Editing a minibinder against a Micrococcaceae antitoxin domain protein

The target was the antitoxin Xre/MbcA/ParS-like toxin-binding domain-containing protein from Micrococcaceae.

Target sequence: MEQLQEANAEEPALSATTVFASLAELRDAPGYSPKAIAERLINSLGSDAAAPLLGVSAGLLDRWASGQDAPNADGRLQLADLDALVGHLHSAFTPAQAMIWMCSPNVQLGSRPIDVYRTQGSAPVIGAIRAHVREDIAQSEGPDVSG

Starting binder: SETRKEYLRRLGRMLLRILRAYPERFDQDITEEEFLEIVDEIAEEYSSEEVEEMFLSVLAFVRSQ

A model of the two together, with the target as the first chain:
Amino acid sequence: MEQLQEANAEEPALSATTVFASLAELRDAPGYSPKAIAERLINSLGSDAAAPLLGVSAGLLDRWASGQDAPNADGRLQLADLDALVGHLHSAFTPAQAMIWMCSPNVQLGSRPIDVYRTQGSAPVIGAIRAHVREDIAQSEGPDVSG
Amino acid sequence: SETRKEYLRRLGRMLLRILRAYPERFDQDITEEEFLEIVDEIAEEYSSEEVEEMFLSVLAFVRSQ
């Protein structure tokens, strides 16, 4: 029964019931620390780069990271979304290469990944990162990435 | 100006967008409308704070991979 969530559902349109059951069962799952995420994002990107992606001022982001202020649920979701993106970026690229990749037109996305992130969130951009990684693995002996 | 229902649906849309990054943990076939109907149903039984905590717990779960 607990494997239904990760297995193919027989009725995808009715997976709403499965999602509802999962939300109810996961209510007691471990939380996450918005403060730790904010600290990680500042350390990775700097406040000036991270804050606009989160839709907040750099000052507010700094207060989240220091614990002087706590994000509401909206802010906590946005922190998690950006953190997911940054984690995938840095698993695939050096930080400098990640910045270049995010700001360069991307054929699979049809625009710059940063613009896709701003309008659609992390999921399509993470999909493009995963596709990039699969292409690198498929080439296996591919050229070194210029860095 | 934003009603409680509108607020929780907006958070639910944000959560759903995040969950789509985790295809191994979350079924990608659910529509936004279906998901938001679940959010409405939960919102009738739980306080806004409880619903927010449920959303964040789901998020923590999918990210634990």

Nothing here was measured: the structures were predicted, and every verdict on binding reflects how a computer model judged the interface.

We began with R17T/I18V, and the modelled interface deteriorated sharply. In the binder's first helix, Arg17 had only grazed the target's Thr119, Gln120 and Ala123, while Ile18 had rested against its Leu77 and Asp81. The mutant could not be placed reliably, so there were no new contacts to inspect. Shortening both side chains may have left that helix poorly supported.

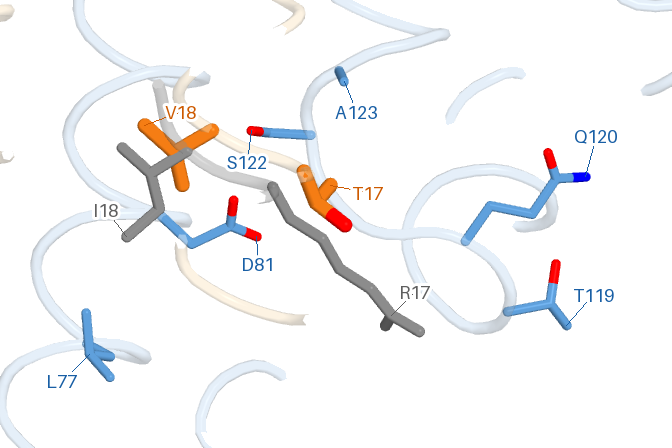
R17T/I18V near the target's Leu77, Asp81, Gln120 and Ala123, with old side chains in gray, new ones in orange and target residues in blue. Here and below, any dashes link polar atoms that lie close in one sampled model; a bond that most other predictions lack is treated as absent in the text.

D27L/E41V was expected to be a weaker binder than the starting design, which remained the incumbent. The binder's loop residue Asp27 had lain against the target's Ser15, and Glu41, in the second helix, had no consistent partner. Both acids became hydrophobic, and the binding position became uncertain. Those sparse contacts did not explain the loss.

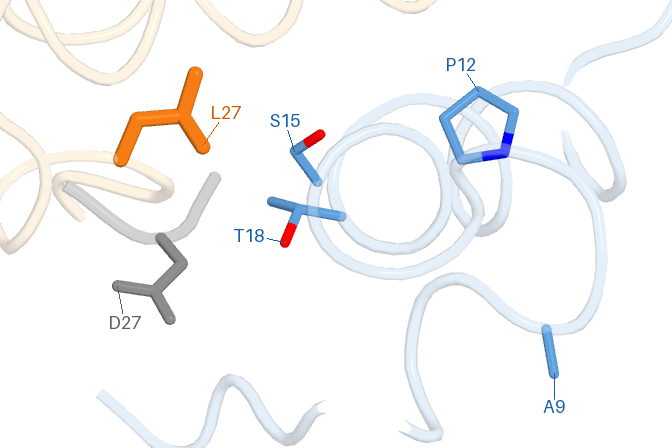
D27L beside the target's Pro12, Ser15 and Thr18.

With M14R/L56F, the modelled interface improved greatly. In the first helix, Met14 had simply leaned on the target's Leu77 and Gln78. Arg14 still lay along Leu77, but also formed a salt bridge with Asp74 and hydrogen bonds to that residue's backbone and to Gln78. Arginine plausibly suited the spot because its hydrocarbon stem can cover a leucine while its charged tip reaches polar groups.

In the third helix, Leu56 had touched the target's Tyr32 and Arg76, whereas the broader ring of Phe56 spanned Ala73, Arg76 and Leu77. Elsewhere, the binder's Glu24 gained a salt bridge to Arg130 and its Ser57 a hydrogen bond to the backbone of Leu26, while its Leu59 left Ala80. We could not divide the credit between the edits, and both went into the new incumbent.

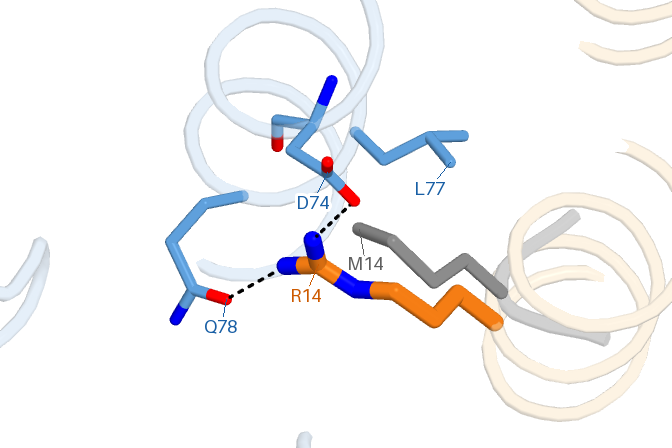
M14R among the target's Asp74, Leu77 and Gln78.

L11D/D27L was predicted to bind far more weakly than that incumbent. Leu11, in the binder's first helix, had nestled against the target's Ala73, Asp74 and Leu77, and Asp27 had touched Ser15 and shared a backbone hydrogen bond with Leu14. The mutant found no dependable position. An aspartate at 11 would put negative charge beside both a hydrophobic patch and another acid, a likely problem, though D27L had also appeared in an earlier setback.

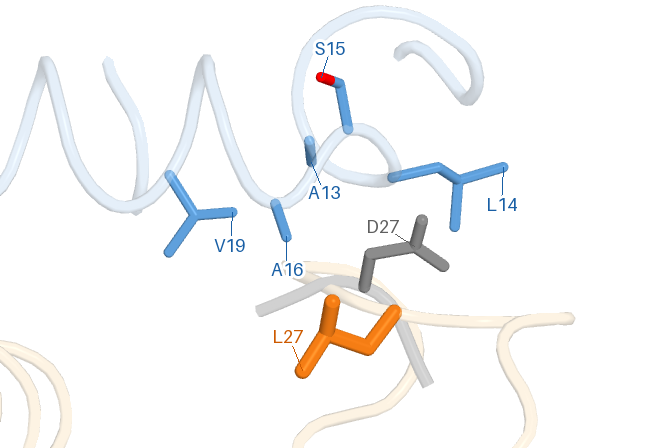
D27L near the target's Ala13, Leu14, Ser15 and Ala16.

For L15K/I30M, the modelled interface deteriorated severely. The binder's Leu15, in the first helix, had contacted the target's Leu77, and its loop residue Ile30 had contacted Ala16. With no trustworthy complex to examine, we could only suspect the cost of burying a lysine's charge where leucine had met leucine.

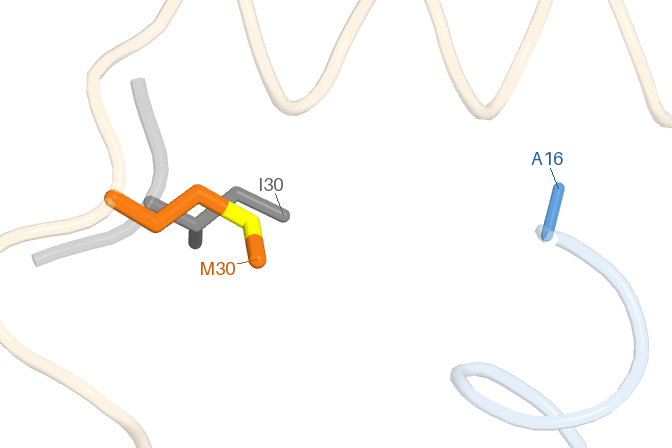
I30M next to the target's Ala16.

R14M/V58A was expected to be a much weaker binder. Restoring methionine kept the contact with the target's Leu77 but gave up the bonds to Asp74 and Gln78. In the third helix, Val58 had pressed on the target's Leu26, whereas Ala58 merely brushed Leu23, and the binder's Ile30 also lost Ala16. This fitted the idea that Arg14 mattered, although the smaller side chain at 58 could have contributed.

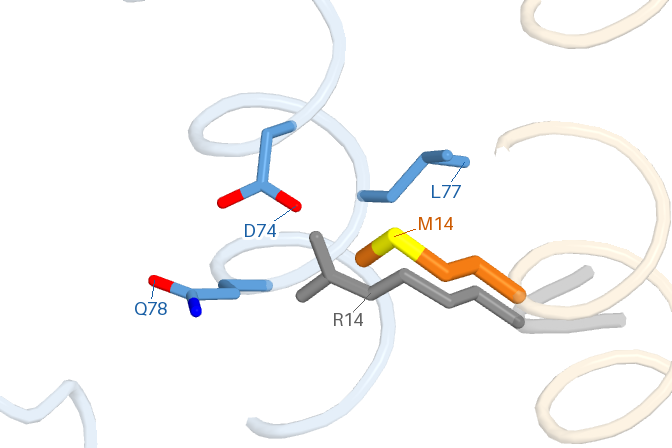
R14M with the target's Asp74, Leu77 and Gln78.

D27V/I38Y left the modelled interface about as good as before. Val27 kept the backbone hydrogen bond to the target's Leu14, which needs no particular side chain, and lay against Ala13, Leu14 and Ser15. In the second helix, Tyr38 retained Ile38's contact with the target's Phe20 but lost Ala16. The changes may have cancelled, or mattered little, and we kept the incumbent.

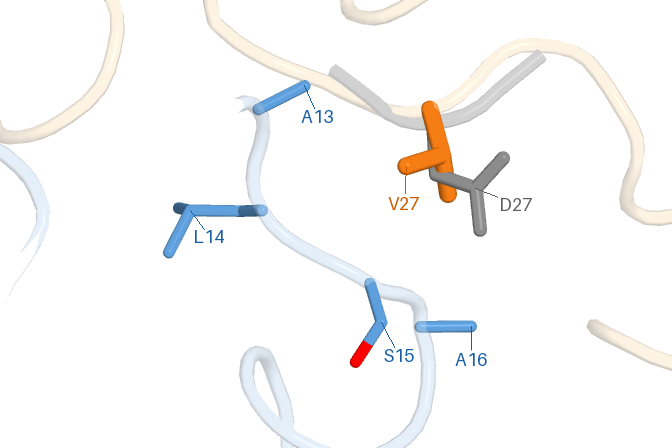
D27V alongside the target's Ala13, Leu14, Ser15 and Ala16.

I18K/M54F brought a steep deterioration in the modelled interface. Ile18 had sat against the target's Leu77 and Asp81, and Met54, in the third helix, against its Leu23. You might imagine a lysine pairing with Asp81, but no convincing complex emerged. Losing isoleucine's compact packing could have been responsible, as could fitting a rigid ring in place of a flexible methionine.

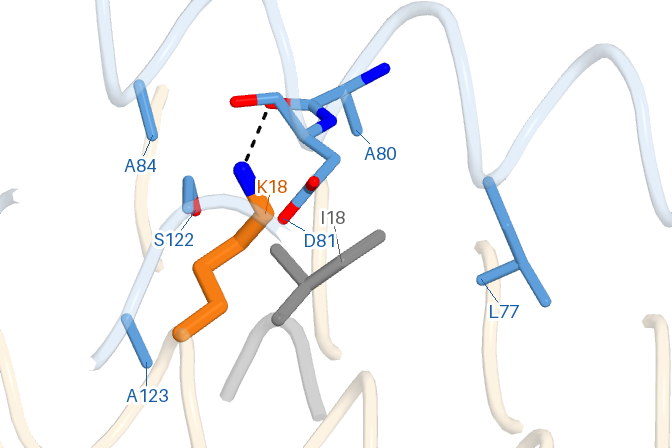
I18K near the target's Leu77, Ala80, Asp81 and Ala84.

F26I/F61Y was expected to be a stronger binder. The binder's loop residue Phe26 had only skimmed the target's Ala13 and Leu14, and Ile26 had no lasting contact. In the third helix, Phe61 had rested on the target's Leu14 and Leu26, while Tyr61 just grazed Leu26. Contact was thus reduced, which offered no explanation for the gain. Both edits were carried forward.

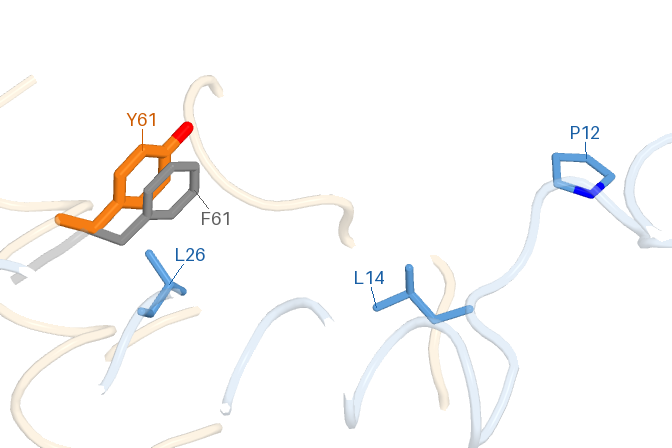
F61Y near the target's Pro12, Leu14 and Leu26.

With R25Y/D27P, the modelled interface improved, and the binder shifted on the target. Neither loop residue did much directly: Arg25 had no regular partner and Tyr25 lightly touched the target's Val19, while Pro27 gave up Asp27's faint contact with Pro12. In the new position, the binder's Val58 met Phe20, and its Arg63 met Ala84 and escaped the like charge of Arg40, though Glu24 lost its salt bridge to Arg130. Proline restricts the backbone, so a reshaped loop may have helped seat the helices. This mutant became the incumbent.

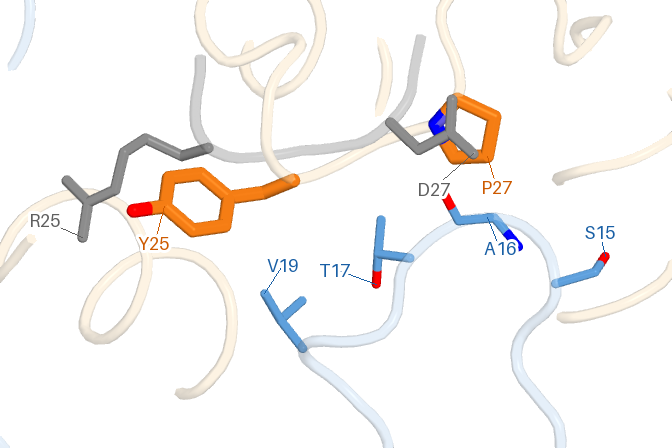
R25Y/D27P near the target's Ser15, Ala16, Thr17 and Val19, with the old binder overlaid on the new pose.

R20W/F56Q was predicted to be a far weaker binder. Arg20, in the first helix, had hardly reached the target's Ala123, but Phe56 had covered Ala73, Arg76 and Leu77. The model could not settle on a placement for the mutant. Exchanging that ring for a polar amide seemed the likelier cause, although the bulky tryptophan could not be cleared.

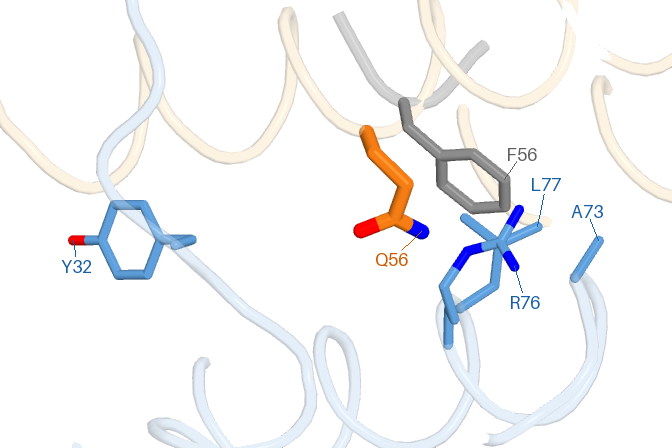
F56Q among the target's Tyr32, Ala73, Arg76 and Leu77.

Under R10H/L11F, the modelled interface deteriorated drastically. In the first helix, Arg10 had formed a salt bridge with the target's Asp74, and Leu11 had fitted against Ala73, Asp74 and Leu77. No reliable arrangement remained. Histidine is shorter than arginine and mostly neutral, so it probably could not replace the bridge, and phenylalanine may have crowded the leucine's site.

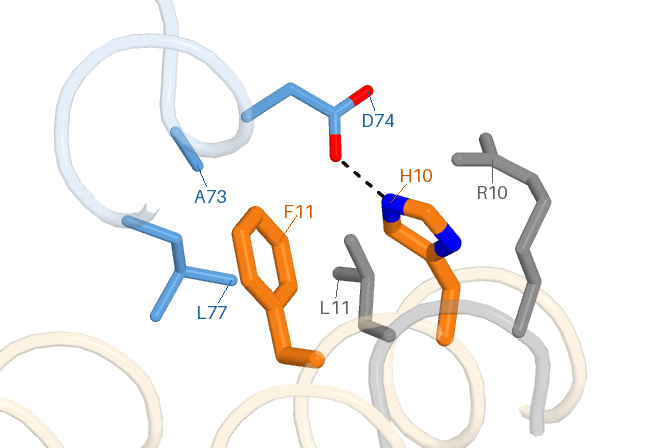
R10H/L11F facing the target's Ala73, Asp74 and Leu77.

Y7R/I18L was expected to bind much more weakly. Locally, little changed in the first helix: Arg7 grazed the target's Ala73 as Tyr7 had, and Leu18 touched Asp81 as Ile18 had. In the third helix, however, Phe56 slid off the target's Ala73 and Leu77 onto Ser33 and Pro34, and the binder's Glu52 replaced Glu53 as the partner of Arg76. That displacement may explain the loss, but we could not assign it to either edit.

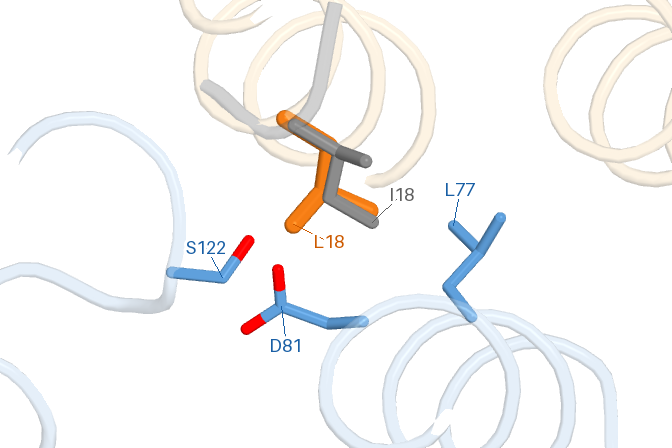
I18L near the target's Leu77, Asp81 and Ser122.

F35I/E53Q made the modelled interface deteriorate heavily. Phe35, in the second helix, had covered the target's Ala16 and Phe20, and Glu53, in the third, had paired with its Arg76. The mutant's position was too uncertain to interpret. Isoleucine offers less surface and glutamine has no charge, so two separate footholds may have weakened together.

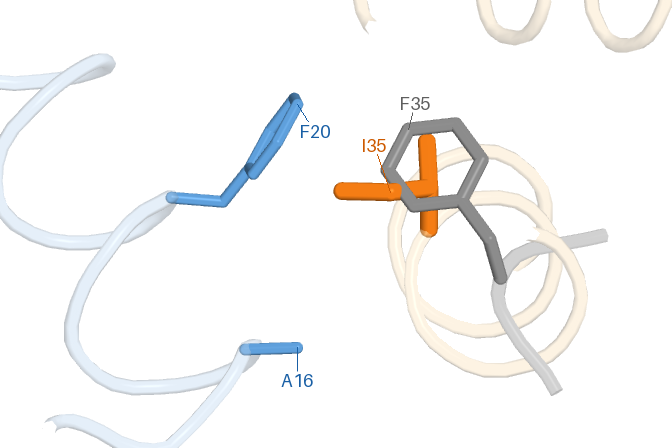
F35I beside the target's Ala16 and Phe20.

I18L/I26F was expected to be a far weaker binder. Leu18 kept the contact with the target's Asp81 and added Ala80, while the restored Phe26 lost Ile26's slight touch on Ala16. The binder's Arg63 left Ala84 and again approached the target's Arg40, where repulsion may have hurt. Both mutants containing Leu18 had now fared badly, hinting that shape mattered there, though neither tested it alone.

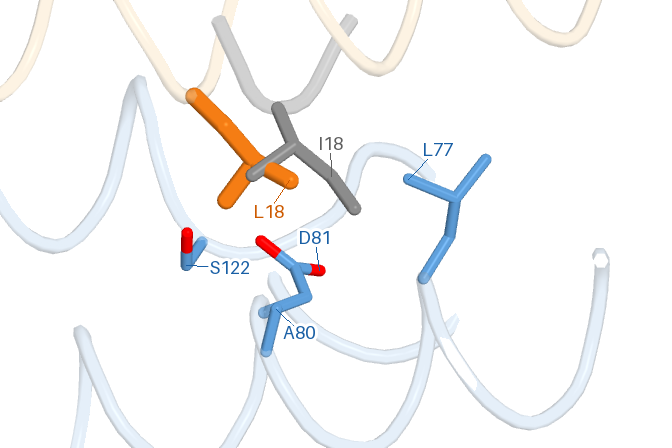
I18L with the target's Leu77, Ala80, Asp81 and Ser122.

With Y25L/F56N, the modelled interface deteriorated by a wide margin. Leu25 brushed the target's Val19 just as Tyr25 had, but Asn56 lost the ring's hold on Ala73 and Leu77 and only skimmed Gly31, Tyr32 and Arg76. Glu52 again took over the target's Arg76 from Glu53, and Arg63 left Ala84. New contacts from the binder's Leu15 to Leu77 and Leu59 to Ala80 evidently did not compensate. Asparagine was probably too small and polar for this patch.

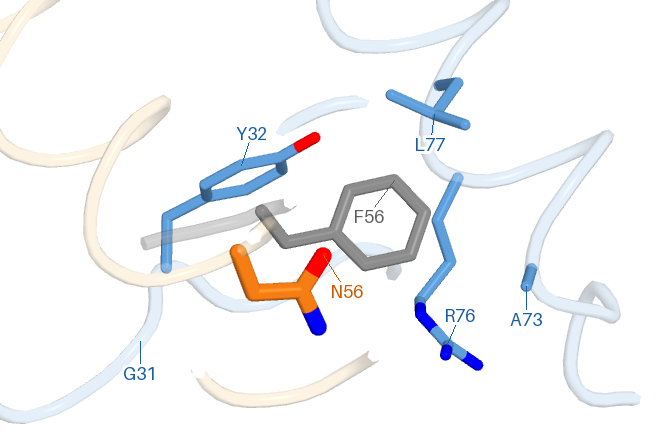
F56N near the target's Gly31, Tyr32, Ala73, Arg76 and Leu77.

R17Y/F56E was predicted to bind far more weakly. It replaced Arg17, which lightly touched the target's Thr119, Gln120 and Ala123, along with the ring lying over Ala73, Arg76 and Leu77. Glutamate might in principle have paired with Arg76, yet no credible complex formed. As with glutamine and asparagine, the result suggested that position 56 needed hydrophobic surface.

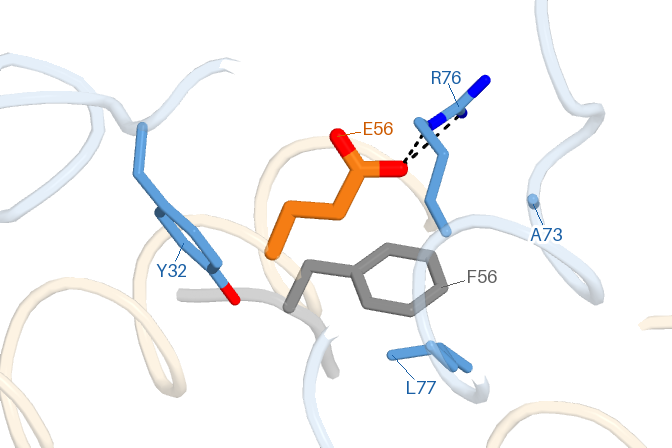
F56E facing the target's Tyr32, Ala73, Arg76 and Leu77.

For R14F/E53A, the modelled interface deteriorated sharply, and the binder had no well-defined position. Arg14 had bonded to the target's Asp74 and Gln78 while covering Leu77, and Glu53 had bridged to Arg76. Phenylalanine might still cover a leucine, but neither new side chain could supply those polar bonds, which probably accounted for the loss.

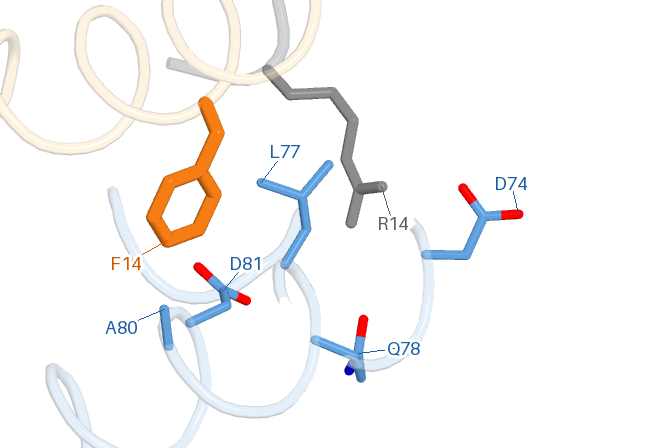
R14F near the target's Asp74, Leu77, Gln78 and Asp81.

The best design overall therefore carried M14R/R25Y/F26I/D27P/L56F/F61Y. It was expected to be a much stronger binder than the starting design, and its interface was predicted with confidence.

Final binder: SETRKEYLRRLGRRLLRILRAYPEYIPQDITEEEFLEIVDEIAEEYSSEEVEEMFFSVLAYVRSQ

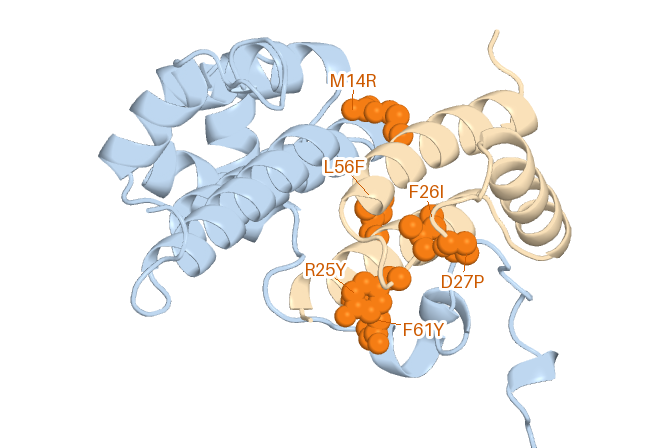
The whole final complex, with the target in pale blue, the binder in pale orange and the side chains that differ from the start as orange spheres.

So what does this target want? Since the edits came in pairs, the answer for any one position is an inference. The predictions favored hydrophobic cover for the target's Ala73 and Leu77, supplied by the binder's Leu11 and Phe56, with complementary charges around it: Arg10 and Arg14 for the target's Asp74, and Glu53 for its Arg76. Arg14 also reached Gln78. Further along, the best model had Ile18 against the target's Asp81, Ala21 against Ala123 and Ile126, Tyr22 hydrogen-bonded to His88, and Arg63 paired with Asp83, clear of Arg40.

The predictions also favored hydrophobic side chains around the target's Phe20, here the binder's Leu15, Phe35, Phe55 and Val58, with Tyr61 on the target's Leu26. The binder's loop did best with Tyr25, Ile26 and Pro27, despite little direct contact. They argued against polar residues at binder position 56, charges at 11 or 15, removing the charges at 10, 14 or 53, shrinking 35 or 58, and replacing Ile18, even with something as similar as leucine or valine.